# Fitting a nanobody to the helices of prefoldin subunit 1

A helical surface that mixes greasy and polar side chains poses a double problem: a binder must cover the hydrocarbon while giving the polar groups either a partner or access to water. This site on probable prefoldin subunit 1 from Schizosaccharomyces was such a surface. Helical stretches from both ends of the chain presented leucine and isoleucines alongside lysines, threonines, asparagines and a histidine.

Target sequence: MQNLASQIQEKAVDSQQQLRTIMVQIAAKERALKISELAKKELEDVGEDKAVYTSLGKMFMKSDLASVRTHLDAEMASLREDIEALQKKQTYHETTASNAEQHLQKIKESIS

Starting nanobody: EVQLVESGGGLVQAGGSLRLSCVASGIPISEIIAAWYRQPPGNERDWVATIAGDSTLYADSVKGRFTVSRDNAKNTLYLQMNSLEPEDTATYYCWDFDRDIWGQGTLVTVSS

Predicted starting complex, target first:
Amino acid sequence: MQNLASQIQEKAVDSQQQLRTIMVQIAAKERALKISELAKKELEDVGEDKAVYTSLGKMFMKSDLASVRTHLDAEMASLREDIEALQKKQTYHETTASNAEQHLQKIKESIS
Amino acid sequence: EVQLVESGGGLVQAGGSLRLSCVASGIPISEIIAAWYRQPPGNERDWVATIAGDSTLYADSVKGRFTVSRDNAKNTLYLQMNSLEPEDTATYYCWDFDRDIWGQGTLVTVSS
Repeated sequence: MQNLASQIQEKAVDSQQQLRTIMVQIAAKERALKISELAKKELEDVGEDKAVYTSLGKMFMKSDLASVRTHLDAEMASLREDIEALQKKQTYHETTASNAEQHLQKIKESIS
Repeated sequence: EVQLVESGGGLVQAGGSLRLSCVASGIPISEIIAAWYRQPPGNERDWVATIAGDSTLYADSVKGRFTVSRDNAKNTLYLQMNSLEPEDTATYYCWDFDRDIWGQGTLVTVSS
């Protein structure tokens, strides 16, 4: 029979694995958000009579400035929502890992 | 939303018995790792017992006197306390390990 302490340790290991994945995902989305923020700043400096190109696969298409700004704003909002959701998951797994360590310590102190 | 509500505390004479209840809502009690902790007046919270699946573990100070059980149909965790001693006087808490959720506590006073 698997003892109770090993069940708690397994939950800690799983949460630590989840944390590593979540941290990579947050970092990737933060980088994408920064890129979008910089692109938006560049567009604020562009006059209405300048051409703006967007990527469609490996092709570039001429787009109007308002459409590009709308797309960037939507992408940034989606990225912020994703990061917020991942941060909530991060907190959950940090809590589970901390609980496992503290609970196991209390058990060891209370059993001779 | 997961909630735990303890009840069954009170005043009891040494050598007596008392059964505490912890009613869970928002999650089946069978799916959690749950624990009983107690906080004696003026002291830190101490571990009492843990249940995970069919496995139970008890602190040496209560082993043989206390029994953890659950009733899945009532979604309730129990702590049966026998041969009570004045040193068992404390506020008893039910704890959900995974979510780090505590009940409000129920006071047990054991008089000599």

All structures and outcomes here were computed rather than measured, so real binding may differ. Residues are numbered sequentially along each chain, without an antibody numbering scheme.

In the starting model, the nanobody's CDR3 loop lay against the target from T95 to H103 and reached across to I8 and K11. Its CDR2 loop covered target L4, while framework residues Y37 and W47 met target H103. Each trial made one or more replacements in the reference, the best design so far, which at first was the starting nanobody.

## Trial 1: D100A

D100A was predicted to diminish binding and was not kept. In the reference, this CDR3 aspartate rested against target T95 and N99. The variant could not be placed reliably, so its contacts were unknown, but alanine plausibly offered too little reach and polarity for those neighbours.

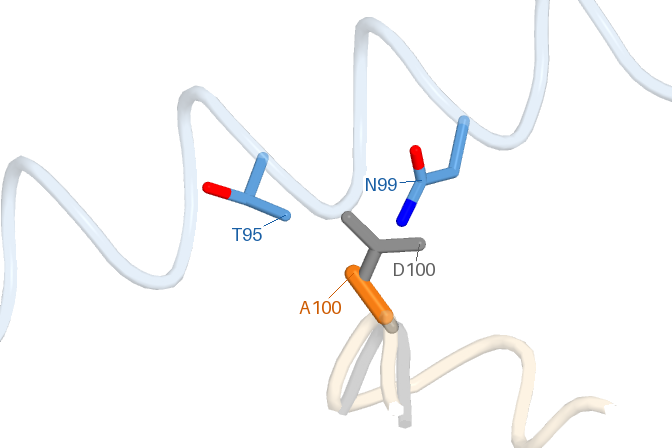
D100A beside target T95 and N99, with the old side chain in gray, the new one in orange and target residues in blue. In every panel, a dashed line is a polar contact in that particular model; only those that persist from model to model count as bonds in the text.

## Trial 2: A35R/I51P

A35R/I51P was expected to reduce affinity sharply and was discarded. A35 in CDR1 had only grazed target H103, as I51 in CDR2 had grazed target L4. No dependable binding arrangement emerged afterwards. Arginine may have crowded the interface, or proline may have distorted the nanobody's backbone, and the pairing left these effects inseparable.

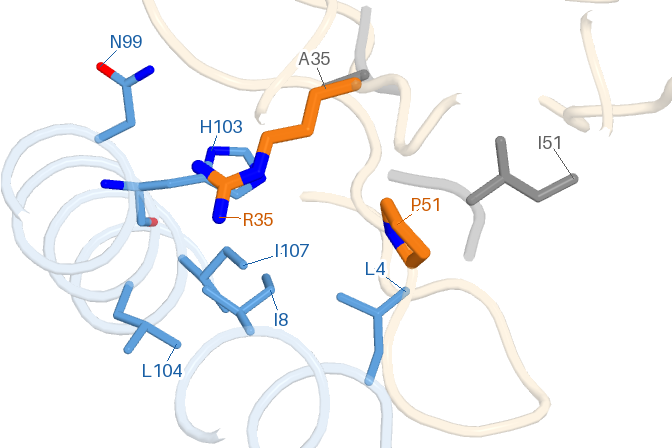
A35R/I51P laid onto the reference pose, near target L4, I8, H103 and I107.

## Trial 3: I33F/D100N

Together, I33F and D100N were predicted to diminish binding, so neither was retained. In CDR1, phenylalanine extended the isoleucine's contact with target K11 to L4 and I8, while binder A52 lost its packing against L4. Asparagine at binder position 100 still lay against target T95 and N99. The wider reach of the ring did not explain the outcome, though the lost A52 contact or the missing negative charge might have.

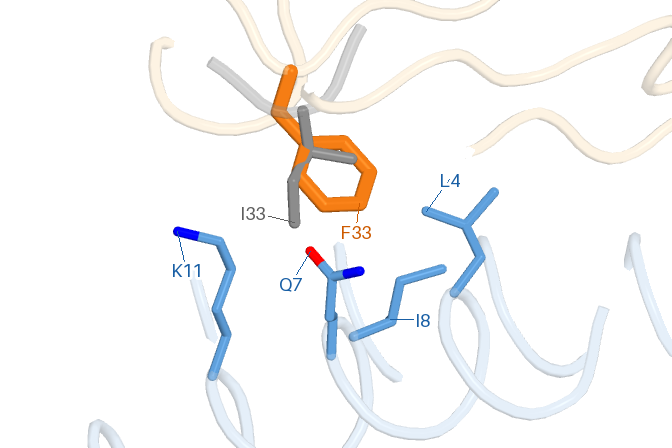
I33F with target L4, Q7, I8 and K11.

## Trial 4: A35M/D98S

The pair A35M/D98S was expected to reduce affinity greatly and was set aside. D98 in CDR3 had formed a salt bridge with target K11 and a backbone hydrogen bond to target T96, whereas binder A35 scarcely met the target. The variant's placement was uncertain. Serine removed a charge and methionine added bulk near target H103, and either could have contributed.

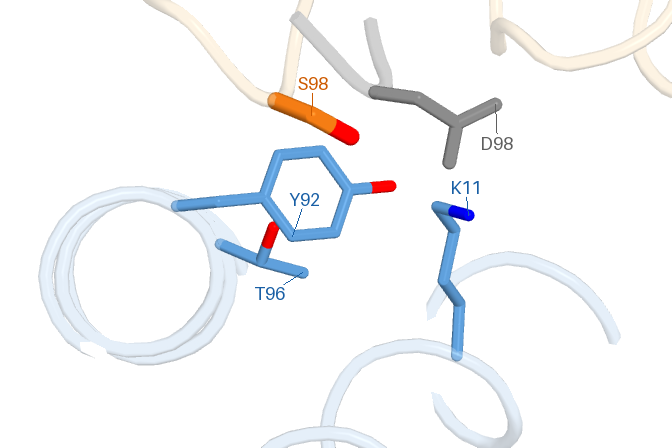
D98S with target K11, Y92 and T96.

## Trial 5: T50M

On its own, T50M was predicted to diminish binding severely, and threonine stayed. This CDR2 residue had done two jobs, packing against target L4 and hydrogen bonding to target H103. Methionine is longer and has no hydroxyl, so it probably gave up the bond and overfilled the space, although the model yielded no trustworthy complex to confirm this.

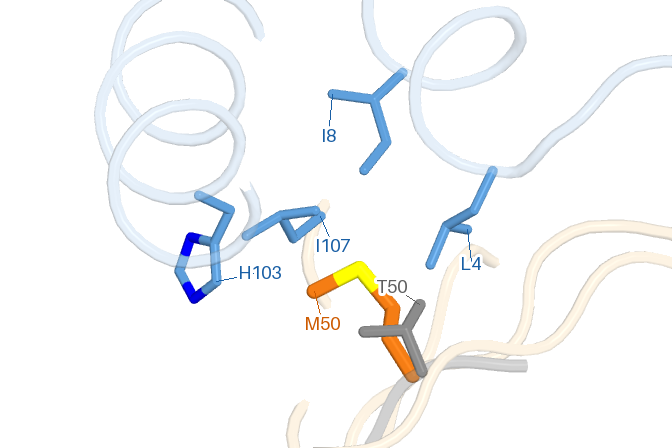
T50M among target L4, I8, H103 and I107.

## Trial 6: A59H/F97Y

A large reduction in affinity was expected from A59H/F97Y, which was dropped. F97 in CDR3 had nestled among target I8, K11, T96, N99 and A100, while A59 in CDR2 only brushed target S110. The new contacts could not be assigned. Tyrosine's hydroxyl may have been hard to bury, but the histidine could also have been responsible.

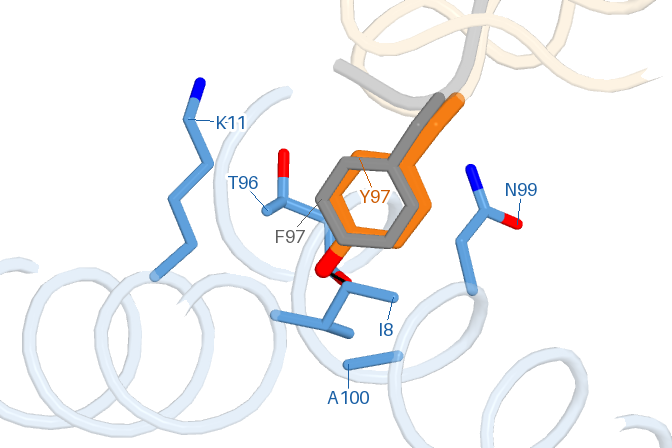
F97Y with target I8, K11, T96, N99 and A100.

## Trial 7: A35K/F97W

A35K/F97W was predicted to diminish binding strongly, leaving the reference unchanged. Both replacements enlarged side chains facing the target helix that carries N99, A100 and H103, and no credible pose remained. Tryptophan may have outgrown the space that phenylalanine occupied, and lysine may have brought a charge where water could not easily reach it.

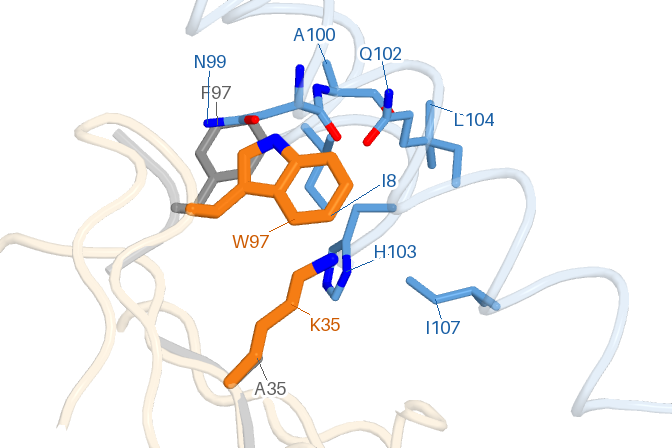
A35K/F97W superimposed on the reference pose, near target I8, N99, A100 and H103.

## Trial 8: I33F/A35L

Combining I33F with A35L was expected to reduce affinity, and the pair was not adopted. The original CDR1 residues had touched target K11 and, faintly, H103. Where their successors sat was unresolved. Since both were hydrophobic and neither added a charge, excess bulk was a reasonable suspect.

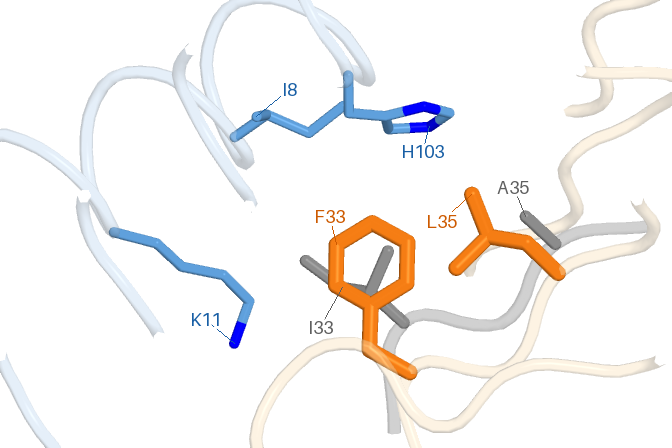
I33F/A35L with target I8, K11 and H103.

## Trial 9: W95G

W95G was predicted to diminish binding drastically, so tryptophan remained. Its broad ring in CDR3 had lain against target N99 and H103, and without it the model found no convincing arrangement. Glycine presumably removed that packing surface and may also have loosened the base of the loop.

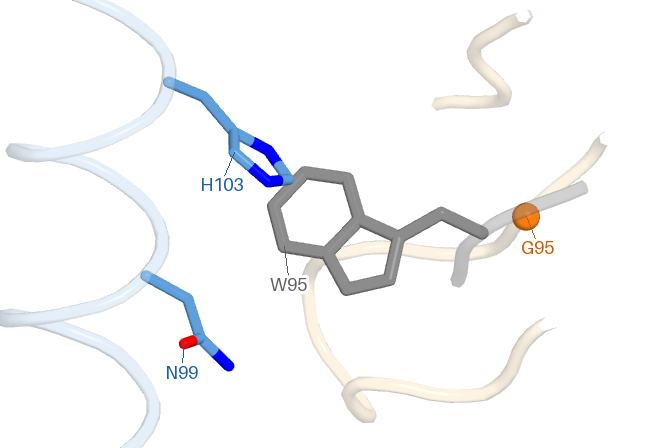
W95G beside target N99 and H103.

## Trial 10: A35L/Y58L

With A35L/Y58L, affinity was expected to be much reduced, and the reference stood. Binder A35 and the CDR2 residue Y58 had made only glancing contact with target H103 and I111, respectively, and the variant had no reliable pose. Such marginal contacts explained little. Crowding at position 35 or altered packing within the nanobody remained possible.

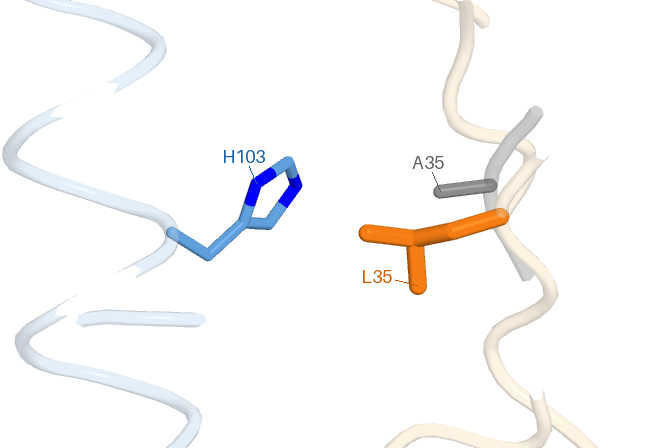
A35L next to target H103.

## Trial 11: D98L

D98L was predicted to leave binding about the same and was not carried forward. Leucine exchanged the salt bridge to target K11 for packing against that lysine and preserved the backbone hydrogen bond to target T96. Elsewhere, binder L57 lost contact with target I107, and binder F97 with K11. The charge at position 98 therefore seemed dispensable, perhaps because lysine's long hydrocarbon stem also accepts a nonpolar partner.

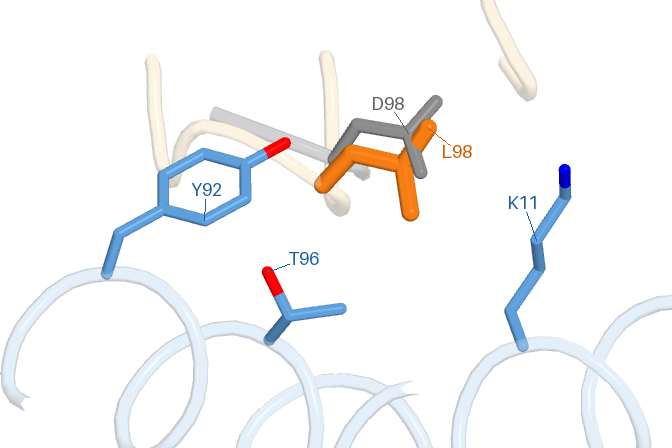
D98L with target K11, Y92 and T96.

## Trial 12: F97L

F97L was predicted to boost binding, and the variant became the reference. Leucine retained the backbone hydrogen bond to target N99 and the packing against N99 and A100, gave up I8, K11 and T96, and reached H103.

The surrounding interface adjusted too. Binder I33 met target I8, binder W47 met target K106, and binder A52 gained a backbone hydrogen bond to target Q7, while the one between binder R45 and K106 disappeared. A smaller, more flexible side chain may have let the whole nanobody settle more comfortably against the helices.

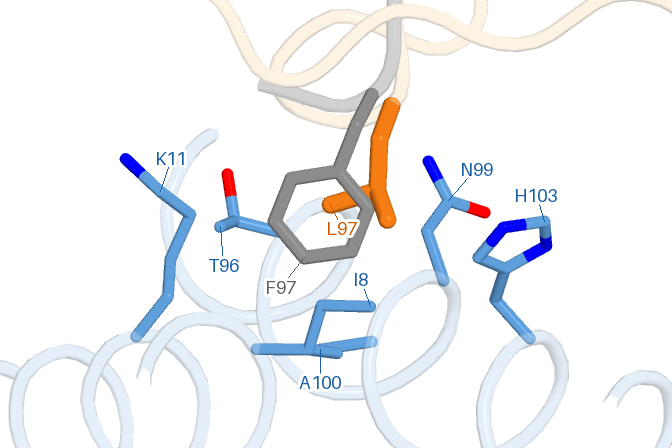
F97L among target I8, K11, T96, N99, A100 and H103.

## Trial 13: Y58F

Essentially no change in affinity was expected from Y58F, so tyrosine was kept. Either ring only skimmed target I111, suggesting that the hydroxyl contributed little to the interface.

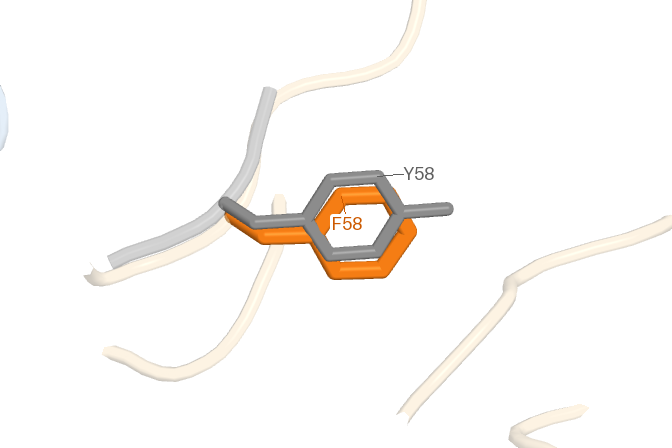
Y58F, with no target residue close enough to be drawn.

## Trial 14: T50V/R99G

T50V/R99G was predicted to diminish binding substantially and was rejected. Valine resembles threonine in shape but cannot reproduce its hydrogen bond to target H103, while glycine removed the CDR3 arginine side chain that had leaned on target Y92. With the complex poorly defined and both replacements made together, neither loss could be singled out.

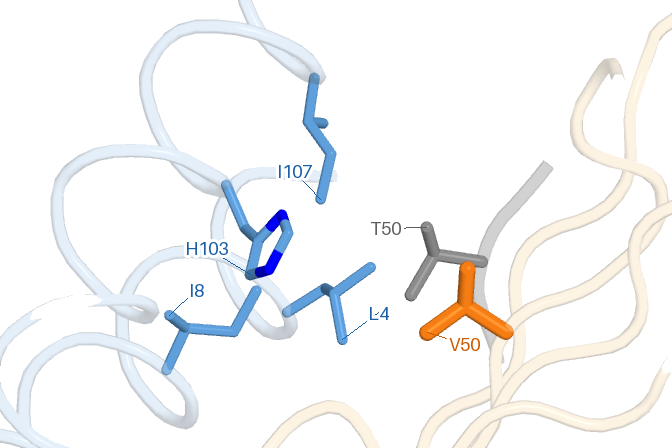
T50V with target L4, I8, H103 and I107.

## Trial 15: A34V/D98V

A34V/D98V was expected to enhance affinity, and both replacements joined F97L in the reference. V98 gave up the salt bridge but still packed against target K11, and it added packing against target T96 to the existing backbone hydrogen bond. Position 34 in CDR1 had no consistent target contact before or after.

Further away, binder D46 formed a salt bridge with target K106, binder L97 reached target I8, and binder D100 switched from packing against target N99 to hydrogen bonding with it. A compact, branched valine may have suited the space between K11 and T96, but an indirect contribution from V34 could not be excluded.

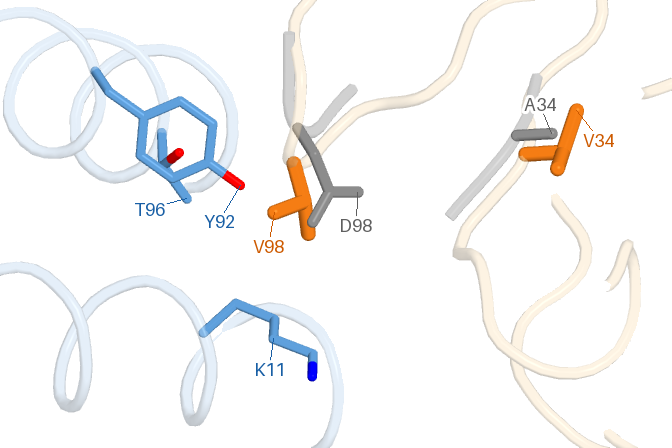
A34V/D98V with target K11, Y92 and T96.

## Trial 16: A35N

A35N was predicted to diminish binding, and alanine was retained. Asparagine turned a faint contact with target H103 into packing and a hydrogen bond. However, binder W47, A52 and L97 lost their packing against target K106, Q7 and I8, respectively. Extra bulk here may have nudged the partners apart, which would fit the earlier variants that enlarged position 35. A new hydrogen bond has to be weighed against what it displaces.

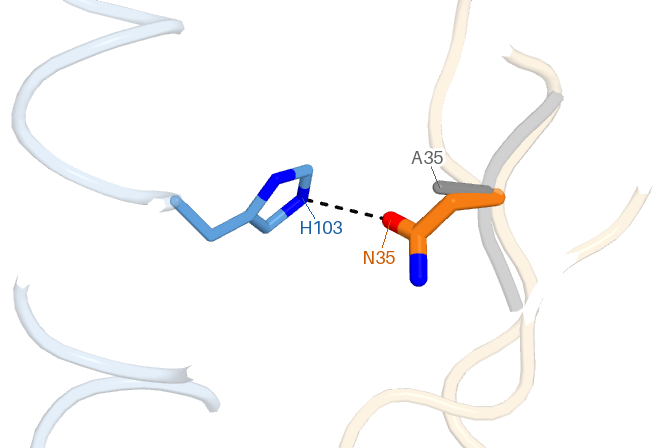
A35N beside target H103.

## Trial 17: L97H

Reduced affinity was expected for L97H, so leucine stayed. Histidine maintained the contacts with target I8, N99 and A100, including the backbone hydrogen bond, but lost H103. Binder Y37 and W47 also lost their hold on H103, although binder T50 gained packing there and binder I33 reached target Q7. The polar ring apparently disturbed the cluster around the target histidine.

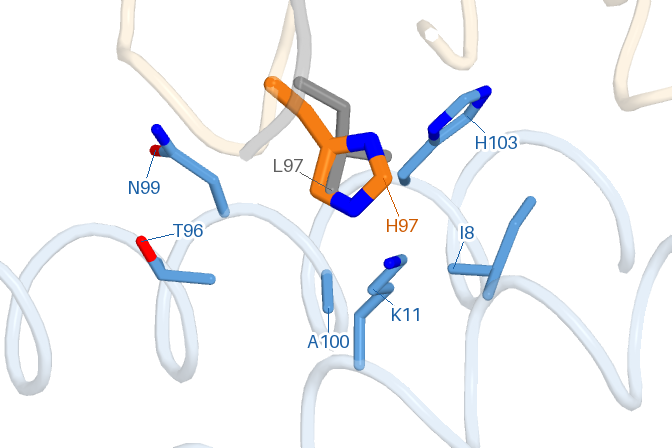
L97H among target I8, K11, T96, N99, A100 and H103.

## Trial 18: L57G/D100Y

L57G/D100Y was predicted to diminish binding greatly and was not kept. L57 in CDR2 had bridged the target's two ends through M1, L4, I107 and I111, whereas glycine hardly reached M1 and L4. Tyrosine at binder position 100 rested on target N99 without the aspartate's hydrogen bond or its contact with T95.

Despite some new contacts elsewhere, binder I33 lost target I8 and K11, and binder D46 lost its salt bridge. Uncovering the hydrophobic patch was a likely cost, though the tyrosine's share was unknown.

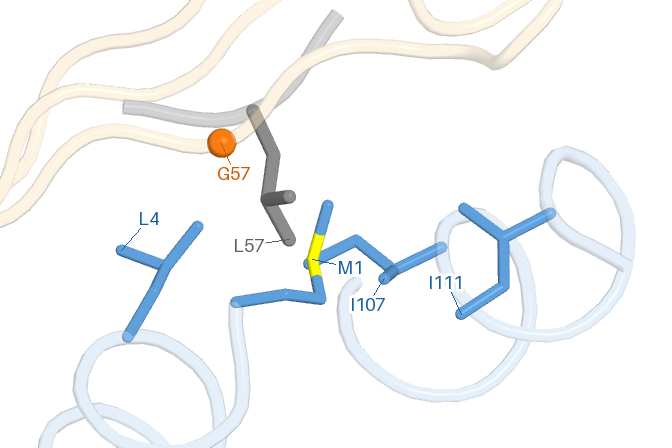
L57G with target M1, L4, I107 and I111.

## Trial 19: V98Y

V98Y was expected to leave affinity roughly unchanged, and valine remained. Tyrosine preserved the packing against target K11 and the backbone hydrogen bond to T96, while its side chain met Y92 in place of T96. Binder I33, L97 and D100 lost contact with target K11, I8 and T95, respectively. The position seemed able to accommodate a large ring without any net benefit.

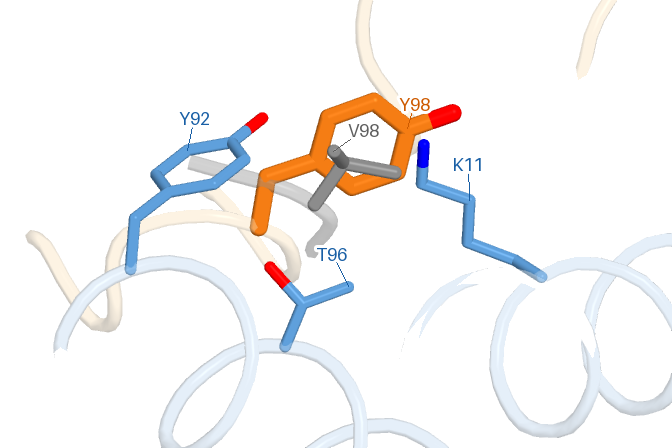
V98Y with target K11, Y92 and T96.

## The resulting design: A34V/F97L/D98V

The best design overall came from trial 15 and carried A34V/F97L/D98V. Together, these replacements were predicted to boost binding greatly over the starting nanobody, although confidence in the modelled interface was only moderate.

Final sequence: EVQLVESGGGLVQAGGSLRLSCVASGIPISEIIVAWYRQPPGNERDWVATIAGDSTLYADSVKGRFTVSRDNAKNTLYLQMNSLEPEDTATYYCWDLVRDIWGQGTLVTVSS

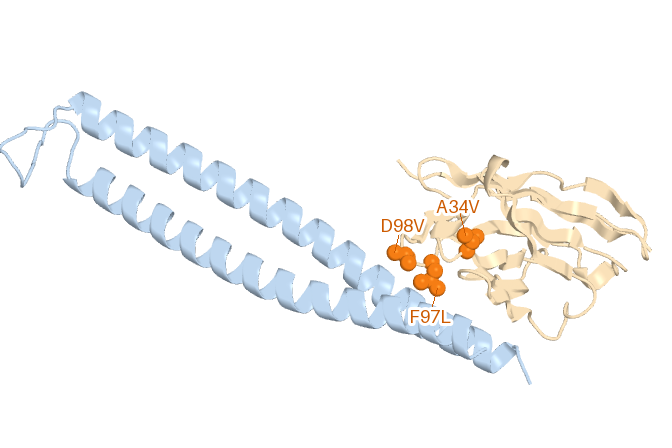
The final complex, with the target in pale blue, the nanobody in pale orange and the A34V/F97L/D98V side chains as orange spheres.

## What this target wants from a binder

The predictions favored a binder that surrounded target H103 with aromatic surfaces from Y37, W47 and W95 and with hydrogen bonds from Y37 and T50. Binder L57 supplied an aliphatic cover for the hydrophobic patch where the target's ends met. Binder D46 paired with target K106 and binder D60 hydrogen bonded to the target's C terminus, although neither was tested by replacement, nor were Y37 and W47.

In CDR3, the predictions favored leucine over phenylalanine or histidine at position 97, and aspartate at position 100 beside target T95 and N99. Position 98 was more permissive: leucine, valine and tyrosine could each pack against target K11 without a salt bridge while preserving the backbone bond to T96. The preferred design had valine there, together with valine at position 34.

The clearest things to avoid, by these predictions, were enlarging binder A35, exchanging the small hydroxyl-bearing T50 for a long nonpolar side chain, and stripping down W95 or D100. Larger rings at position 97 and glycine at position 57 were also disfavored, though they were only tried alongside other replacements.